# Design review: an antibody Fv against a DUF1893 domain-containing protein

The target is a DUF1893 domain-containing protein: MSDLELAKQTLRADSLAFAIAKDGVVLRTGTRDGIGELIEALDELGVAARGASLADKIVGKAVAMVARRAGIRAVYSPLASAAARDALALDHISLDCDRLVPLILNKRNDGPCPMERLTMPISNSDEAVAALREFIRPKA

The starting Fv, numbered sequentially along each chain: VH: QVQLVQSGAEVKKPGSSVKVSCKASGYTFTYFIISWVRQAPGQGLEWIGGIDPYDDKTNYNAKFQGRVTITVDKSTTTAYMELSSLRSEDTAVYFCARQSPNDDIQGLDVWGQGTTVTVSS VL: DIQMTQSPSSLSASVGDRVTITCKASQSSSEPVAWYQQKPGKAPKFLIYANDRRVSGVPDRFSGSGSGTDFTLTISSLQPEDFATYFCQQDYNDKLTFGQGTKLEIK

Modelled complex:
């Protein structure tokens, strides 16, 4: 079983938002919606995430850019956007998805979701992740 | 660093209008919603409405629909709230606050200092 | 629309006490609850988000919990600087609703 297939099967367990697998083992999982827990998991893994496979419930450009920066080699999602596919292709990261849509939409279905719109103008993965870190951390 | 700075106190007569400004700094203005919340003396917090600077989309509390207009000027990173047909019950401190459009946070993380609006004859 | 009802509306407690404030939504929405602390003459301060996540810099004695319609804020060991009014808040269908507030007085 490939690392991507292991990540995909793990994701299908109830309540998971993502799963990361490498060398036949699951390295991390997460249950929270949004990109924050994924960024934390990849930060904690550091270089261990290089060449890993990621399965995520929804892959928009934000997830794609985080995957690129972490050195992920393969991604699965039930739902992915064309913006994510194009971003992953720049680093030759394979994408397997059940459904491909132009954009990940917001709750109202009347425009791109906040993370799509944030990352759409950004092509550099370091810059995209920096913007995402600012976006997801509440200030006090 | 992240900061919302509001315009100064206003004293108004019933039937007039007030326009409060909220200058944002220290972050990318189009990434976050600006919401307006008021607090009458001795009372709780009441959401008035908000605006998303990304697309200028507004959303208003039905209580204020028809009397409030919320706008932004992206070139000055400033939001405005204008409340018309003022009455004594509108006497309150008016706050602007930054709201994440990220559904996982759903909170008002940075607040302006407040603008006191007093409506009296 | 959702209504948020806080309990109690006020309370007095001593330094070191455990304090629990509850917030009840009029219907279940799956939306998270935020909590704010407001001291007299100041803007509210963002305290808890996503039901149970502390904003950076908020002391460990503050914790949030709950789901569905019932949510709580707990201060495990009350300190003198915790004198404030506390508000819960939910965003449902892009409308923000606050609880009416709980005034905490320290004796």
């Amino acid at each position: 079983m490939s690392d991507l297939e292991l990540a995909k099967q793990t994701l299908r367990a109830d309540s998971l938002a993502f799963a990361i697998a490498k060398d036949g083992v699951v390295l991390r999982t997460g249950t929270r919606d949004g990109i924050g827990e994924l960024i934390e998991a990849l930060d904690e893994l550091g270089v261990a995430a290089r060449g890993a496979s990621l399965a995520d419930k929804i892959v928009g450009k934000a997830v794609a850019m985080v995957a690129r920066r972490a050195g992920i080699r393969a991604v699965y999602s039930p739902l992915a956007s064309a913006a994510a596919r194009d971003a992953l292709a720049l680093d030759h990261i394979s994408l397997d998805c059940d459904r491909l849509v132009p954009l990940i939409l917001n709750k109202r279905n009347d425009g791109p979701c906040p993370m799509e719109r944030l990352t759409m103008p950004i092509s550099n993965s370091d810059e995209a992740v920096a913007a995402l870190r600012e976006f997801i951390r509440p200030k006090a | 660093q992240v900061q919302l700075v509001q315009s100064g106190a206003e004293v108004k007569k019933p039937g007039s209008s007030v326009k409060v400004s909220c200058k944002a700094s220290g972050y990318t203005f189009t990434y976050f919603i600006i919401s307006w919340v008021r607090q009458a003396p001795g009372q709780g917090l009441e959401w008035i409405g908000g605006i998303d600077p990304y697309d200028d989309k507004t959303n208003y509390n039905a209580k204020f629909q028809g009397r409030v207009t919320i706008t932004v000027d992206k070139s000055t990173t400033t939001a405005y709230m204008e409340l018309s047909s003022l009455r004594s019950e509108d006497t309150a401190v008016y706050f602007c606050a930054r709201q994440s459009p990220n559904d996982d946070i759903q909170g008002l993380d940075v607040w302006g200092q407040g603008t006191t609006v007093t409506v009296s004859s | 629309d959702i209504q948020m009802t806080q309990s109690p509306s006020s309370l007095s407690a001593s330094v070191g006490d455990r304090v629990t404030i509850t917030c009840k939504a009029s219907q279940s929405s799956s939306e998270p609850v935020a909590w704010y602390q407001q001291k007299p003459g100041k803007a509210p301060k963002f305290l808890i988000y996503a039901n149970d996540r502390r904003v950076s810099g908020v002391p460990d004695r503050f914790s949030g919990s709950g789901s569905g319609t019932d949510f709580t804020l707990t201060i495990s060991s009350l300190q003198p600087e915790d004198f404030a009014t506390y508000f819960c808040q939910q965003d449902y269908n892009d409308k923000l609703t606050f609880g009416q507030g709980t005034k905490l007085e320290i004796k």

All structures and changes in binding described here come from computation, not experiment.

## CDR-H3 at target Lys107 and Phe135

With heavy-chain R98G/D103G, predicted affinity falls sharply. In the parent, the best design so far, heavy-chain Asp103 forms a salt bridge with target Lys107, while heavy-chain Arg98 grazes target Arg137 and Lys139. The mutant cannot be placed reliably on the target. Glycines may loosen the loop as well as remove contacts, but neither mutation is tested alone.

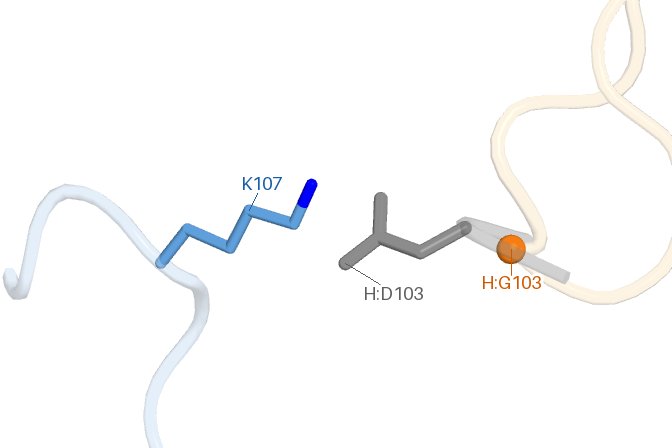
Heavy-chain D103G beside target Lys107, with the old side chain gray, the new one orange and the target blue. These views use one predicted model apiece and draw its polar contacts as dashes; the description keeps to bonds found in a majority of the models.

Heavy-chain S100N/P101V ranks better and becomes the parent. Position 100 still only brushes target Phe135, and valine gives up most of proline's packing against target Pro114 and Phe135. The gain may come from neighboring heavy-chain Asn102, which now meets target Met115 and hydrogen-bonds to the Phe135 backbone. Heavy-chain Asp103 leaves target Lys107 for Asp33, so that salt bridge appears dispensable.

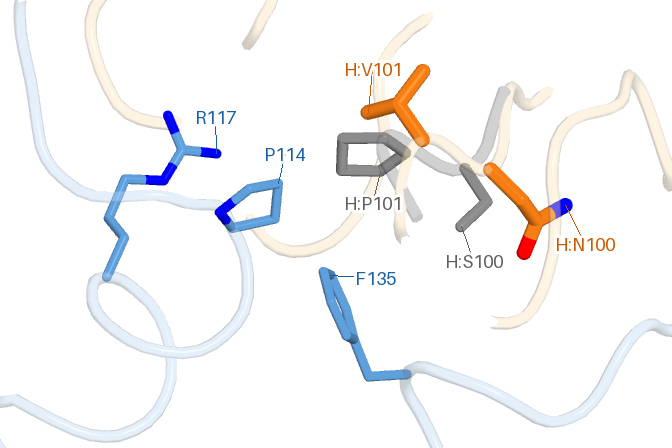
Heavy-chain S100N/P101V with target Pro114, Arg117 and Phe135.

## CDR-H2 at target Asp110, and the flanks of CDR-H3

Heavy-chain K57I leaves predicted affinity about level and is not kept. The lysine pairs with target Asp110 but also lies near the positive Arg108, whereas isoleucine makes no lasting contact. Losing an attraction and a repulsion together may cancel out.

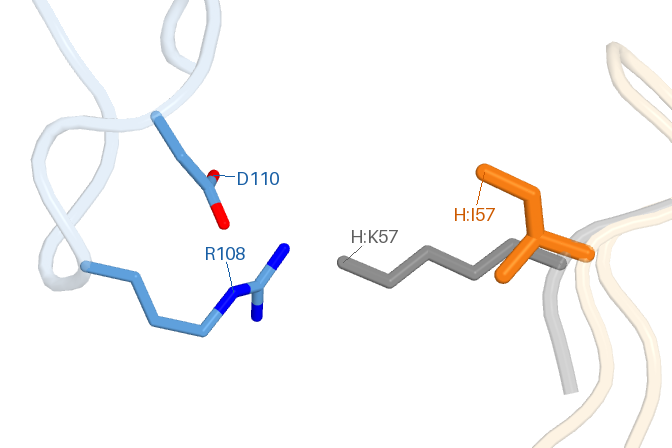
Heavy-chain K57I with target Arg108 and Asp110.

The calculation is indifferent to heavy-chain L108I, and the parent stays. Neither side chain makes persistent contact with the target, so this conservative swap in CDR-H3 probably has little to act on.

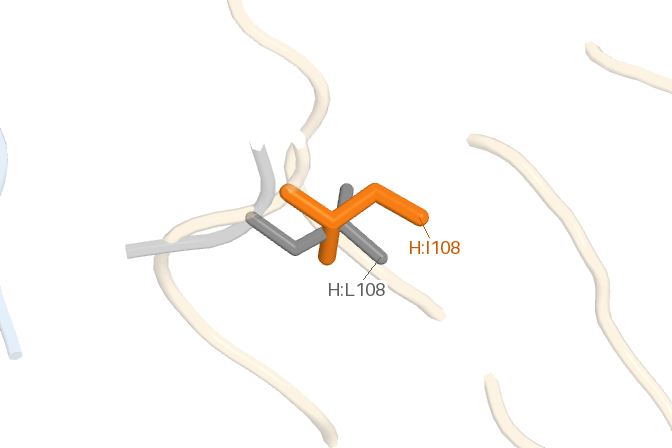
Heavy-chain L108I, with no target residue near enough to show.

Heavy-chain K57S/V101P ranks worse. Serine drops the salt bridge to target Asp110, and proline recovers its packing against target Pro114 and Phe135. The hydrogen bond to the target's Phe135 backbone passes from heavy-chain Asn102 to Asn100, and Asn102 leaves target Met115. With gains and losses mixed, the contacts do not show which mutation is responsible.

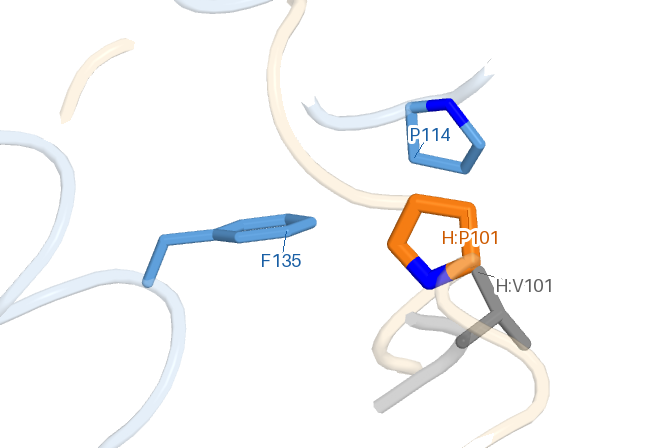
Heavy-chain V101P with target Pro114 and Phe135.

## The CDR-H3 tip and target Gly34 to Gly36

The calculation strongly disfavors heavy-chain Y54D/D104L. In the parent, heavy-chain Tyr54 lies against target Arg117. Heavy-chain Asp104 nestles against target Gly34, Ile35 and Ile136, hydrogen-bonding to the backbone of Ile35 and Gly36. The mutant, which has no dependable binding geometry, lacks both the aromatic ring and that hydrogen-bonding group, and either loss could matter.

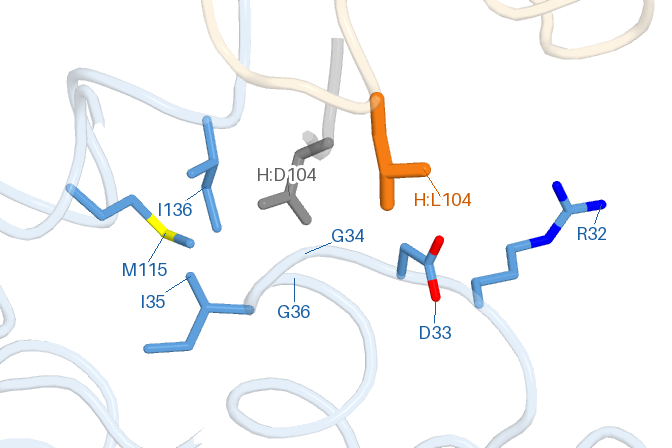
Heavy-chain D104L with target Arg32 to Gly36, Met115 and Ile136.

Predicted affinity is also much lower for heavy-chain D104T alone, and no reliable complex emerges. This isolates the aspartate. Target Ile35 and Gly36 begin a helix, where exposed backbone NH groups generally welcome a negative charge. Threonine is polar, but it is neutral and branched and probably cannot cap the helix the same way.

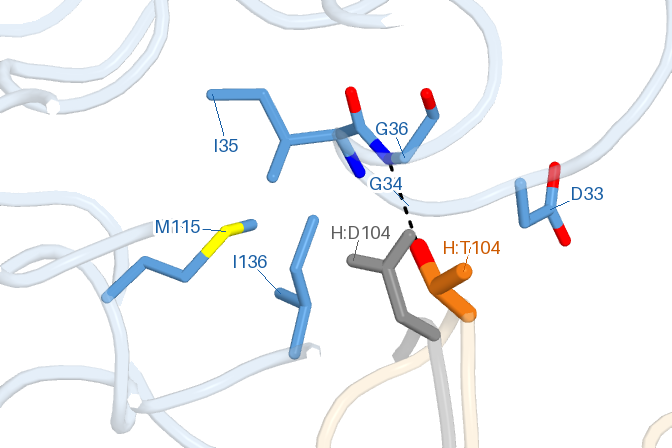
Heavy-chain D104T with target Asp33 to Gly36, Met115 and Ile136.

Predicted affinity rises with heavy-chain N102S, which is carried forward. Serine stays against target Phe135 but gives up asparagine's contact with target Met115 and its hydrogen bond to the Phe135 backbone. Heavy-chain Asn100 takes over that bond, and light-chain Asp94 gains packing against target Arg108. The smaller side chain may let the loop settle more comfortably.

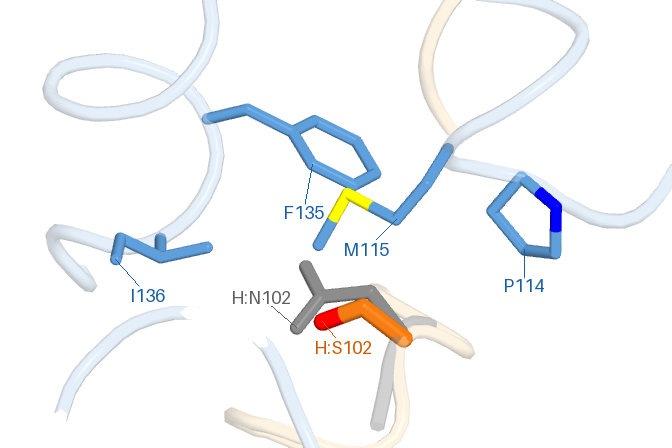
Heavy-chain N102S with target Pro114, Met115, Phe135 and Ile136.

## Target Arg117, Arg32 and the C-terminal segment

Heavy-chain D52V/N100V ranks far worse. The valines remove the salt bridge from heavy-chain Asp52 to target Arg117 and the hydrogen bond from heavy-chain Asn100 to target Phe135. The Fv docks differently, with its Val52 against target Pro102 and its Val100 against target Asn109. At least one of the lost polar contacts may help set the orientation.

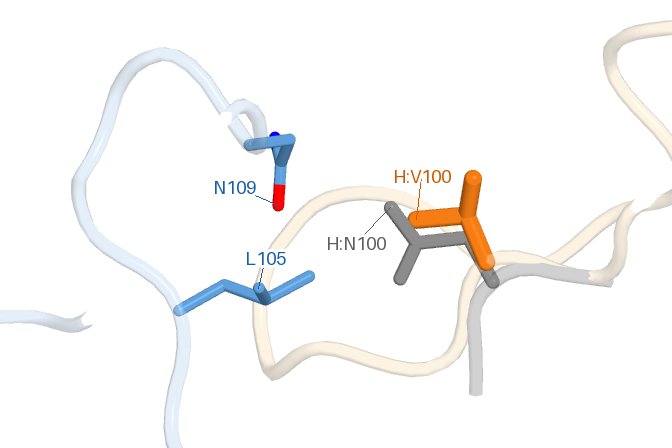
Heavy-chain N100V near target Leu105 and Asn109, with the parent overlaid on the new pose.

Combining heavy-chain D109W with light-chain R53Y is expected to hurt badly. Tryptophan loses the aspartate's hydrogen bond to the backbone of target Lys139 and only skims Pro138. Tyrosine hydrogen-bonds to target Arg32, relieving a like-charge pairing, but forfeits the salt bridge to target Glu40. Light-chain Phe46 and Tyr49 also come off target Pro138, and heavy-chain Val110 off target Lys139. A loosened hold on the target's tail may outweigh new CDR-H1 contacts with target Glu134.

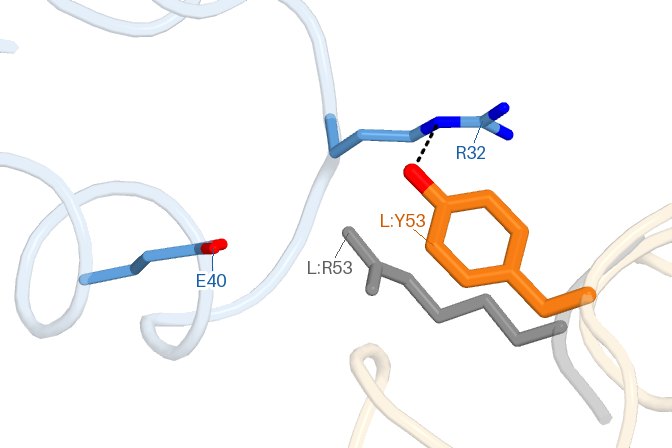
Light-chain R53Y with target Arg32 and Glu40.

Heavy-chain N100L with light-chain D52Y ranks about even with the parent and is set aside. Leucine exchanges the hydrogen bond to target Phe135 for packing against Pro138, and tyrosine abandons a salt bridge to target Arg32. New hydrogen bonds between heavy-chain Thr28 and target Glu134 may compensate.

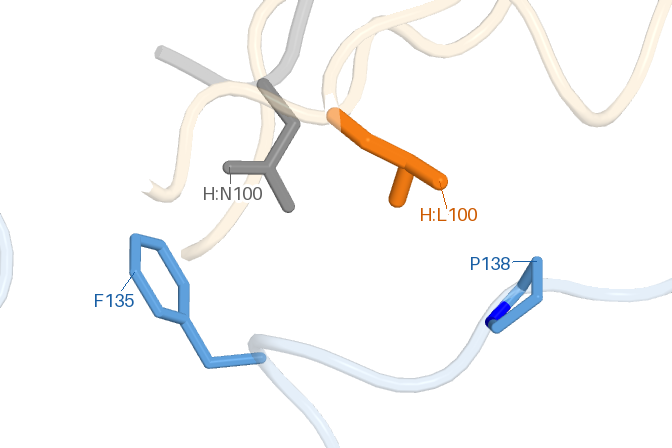
Heavy-chain N100L with target Phe135 and Pro138.

Predicted affinity hardly moves with heavy-chain D109Q, so the aspartate stays. Glutamine loses the packing against target Pro138 and hydrogen-bonds to the backbone of target Arg137 in place of Lys139. Negative charge therefore seems unnecessary here, perhaps because a neutral polar group can still reach the tail's backbone.

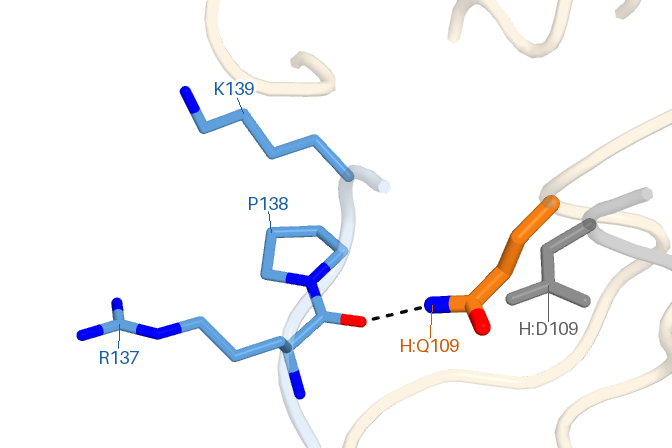
Heavy-chain D109Q with target Arg137, Pro138 and Lys139.

Heavy-chain V101P/I105V is favored by the calculation and becomes the parent. Proline again rests against target Pro114 and Phe135, while the shorter valine keeps isoleucine's contacts with target Ile136 and Pro138. Heavy-chain Asp55 gains a salt bridge to target Arg108, though it also approaches the like-charged Asp110. The same proline was part of a worse-ranking mutant alongside heavy-chain K57S, before Ser102 was present, so its value may depend on its surroundings. Neither mutation can take sole credit.

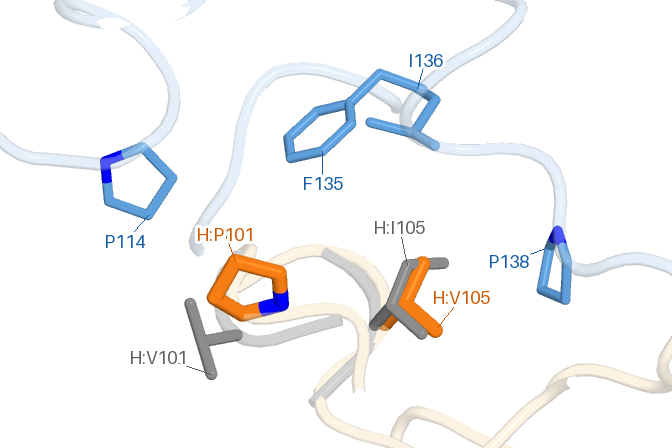
Heavy-chain V101P/I105V with target Pro114, Phe135, Ile136 and Pro138.

## CDR-H2 against target Arg108 to Arg117

Pairing heavy-chain K57E with light-chain R53K makes little difference to predicted affinity, and neither is retained. Glutamate lies against target Arg108 but near Asp110, apparently trading one repulsion for another. The light-chain lysine preserves both arginine's salt bridge to target Glu40 and its closeness to the positive Arg32.

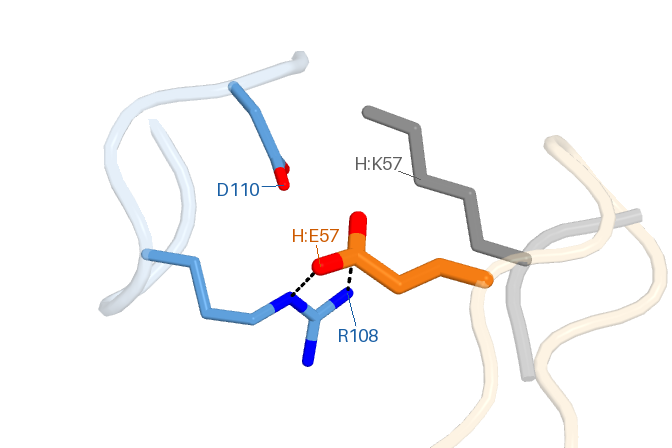
Heavy-chain K57E with target Arg108 and Asp110.

Predicted affinity falls steeply for heavy-chain D52Y with light-chain Y49I. The new tyrosine touches and hydrogen-bonds to target Arg117 but cannot replace the aspartate's charge, and isoleucine scarcely reaches target Pro138, where the framework ring had rested. Heavy-chain Asp55 also loses its salt bridge to target Arg108, and heavy-chain Asp104 its packing against target Ile35. Both mutants lacking heavy-chain Asp52 rank far worse, which suggests its charge matters, although each carries a second mutation.

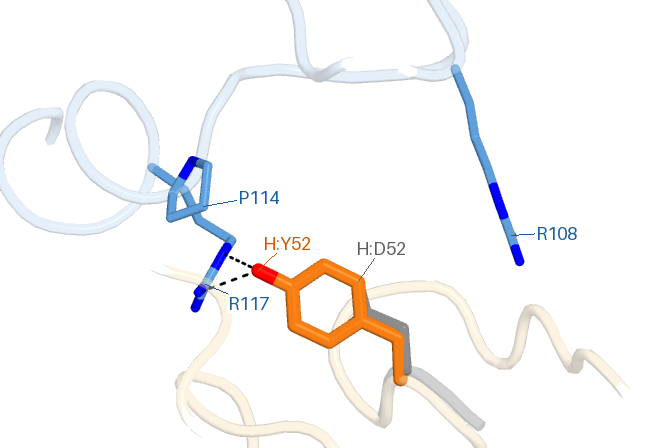
Heavy-chain D52Y with target Arg108, Pro114 and Arg117.

Heavy-chain Y54W/D104L ranks far worse than the parent. Tryptophan keeps the contact with target Arg117 and adds Pro112. Leucine touches only target Gly34, without the hydrogen bonds to Ile35 and Gly36. Given the result for heavy-chain D104T, the lost helix cap is the likelier cause, though heavy-chain Thr30 and Asp55 also lose polar contacts with target Arg117 and Arg108, respectively.

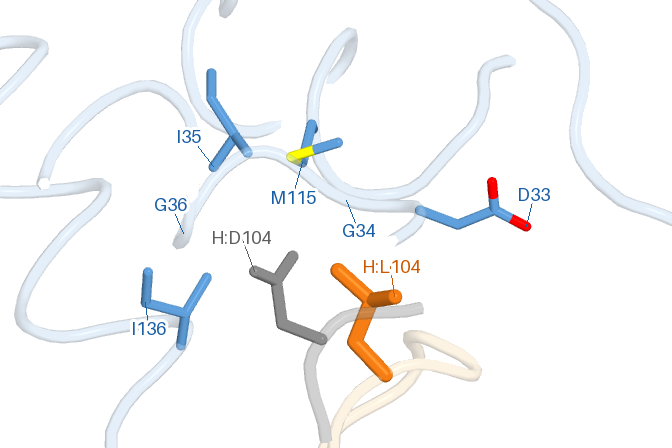
Heavy-chain D104L with target Asp33 to Gly36, Met115 and Ile136.

## The whole interface

The best design carries heavy-chain S100N/N102S/I105V, with Pro101 back as it began. It ranks far better than the starting Fv, and its interface is predicted with confidence.

Its sequence: VH: QVQLVQSGAEVKKPGSSVKVSCKASGYTFTYFIISWVRQAPGQGLEWIGGIDPYDDKTNYNAKFQGRVTITVDKSTTTAYMELSSLRSEDTAVYFCARQNPSDDVQGLDVWGQGTTVTVSS VL: DIQMTQSPSSLSASVGDRVTITCKASQSSSEPVAWYQQKPGKAPKFLIYANDRRVSGVPDRFSGSGSGTDFTLTISSLQPEDFATYFCQQDYNDKLTFGQGTKLEIK

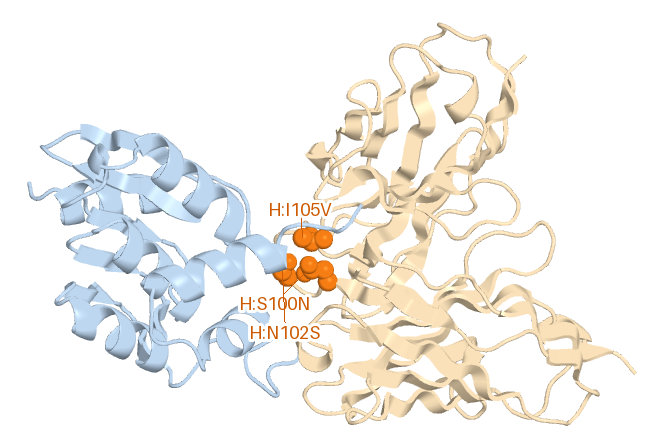
The final complex, with the target pale blue, the binder pale orange and side chains that differ from the start as orange spheres.

The predictions most clearly favor aspartate at heavy-chain 104, facing the backbone of target Ile35 and Gly36. Around it they favor compact heavy-chain side chains: Asn100, Pro101 and Ser102 along target Phe135, and Val105 against target Ile136 and Pro138. Of these, only serine's benefit is shown in isolation.

On the weaker evidence of paired mutations, they favor keeping the acidic heavy-chain Asp52 and aromatic Tyr54 at target Arg117, and the ring of light-chain Tyr49 on target Pro138. Heavy-chain 109 accepts aspartate or glutamine, and light-chain 53 arginine or lysine. Changes at heavy-chain 57, between opposite target charges, and at heavy-chain 108, out of contact, bring no predicted gain.

The calculation argues above all against replacing heavy-chain Asp104. It also disfavors the mutants that remove the charge of heavy-chain Asp52, put paired glycines in CDR-H3, or combine bulky aromatics at heavy-chain 109 and light-chain 53.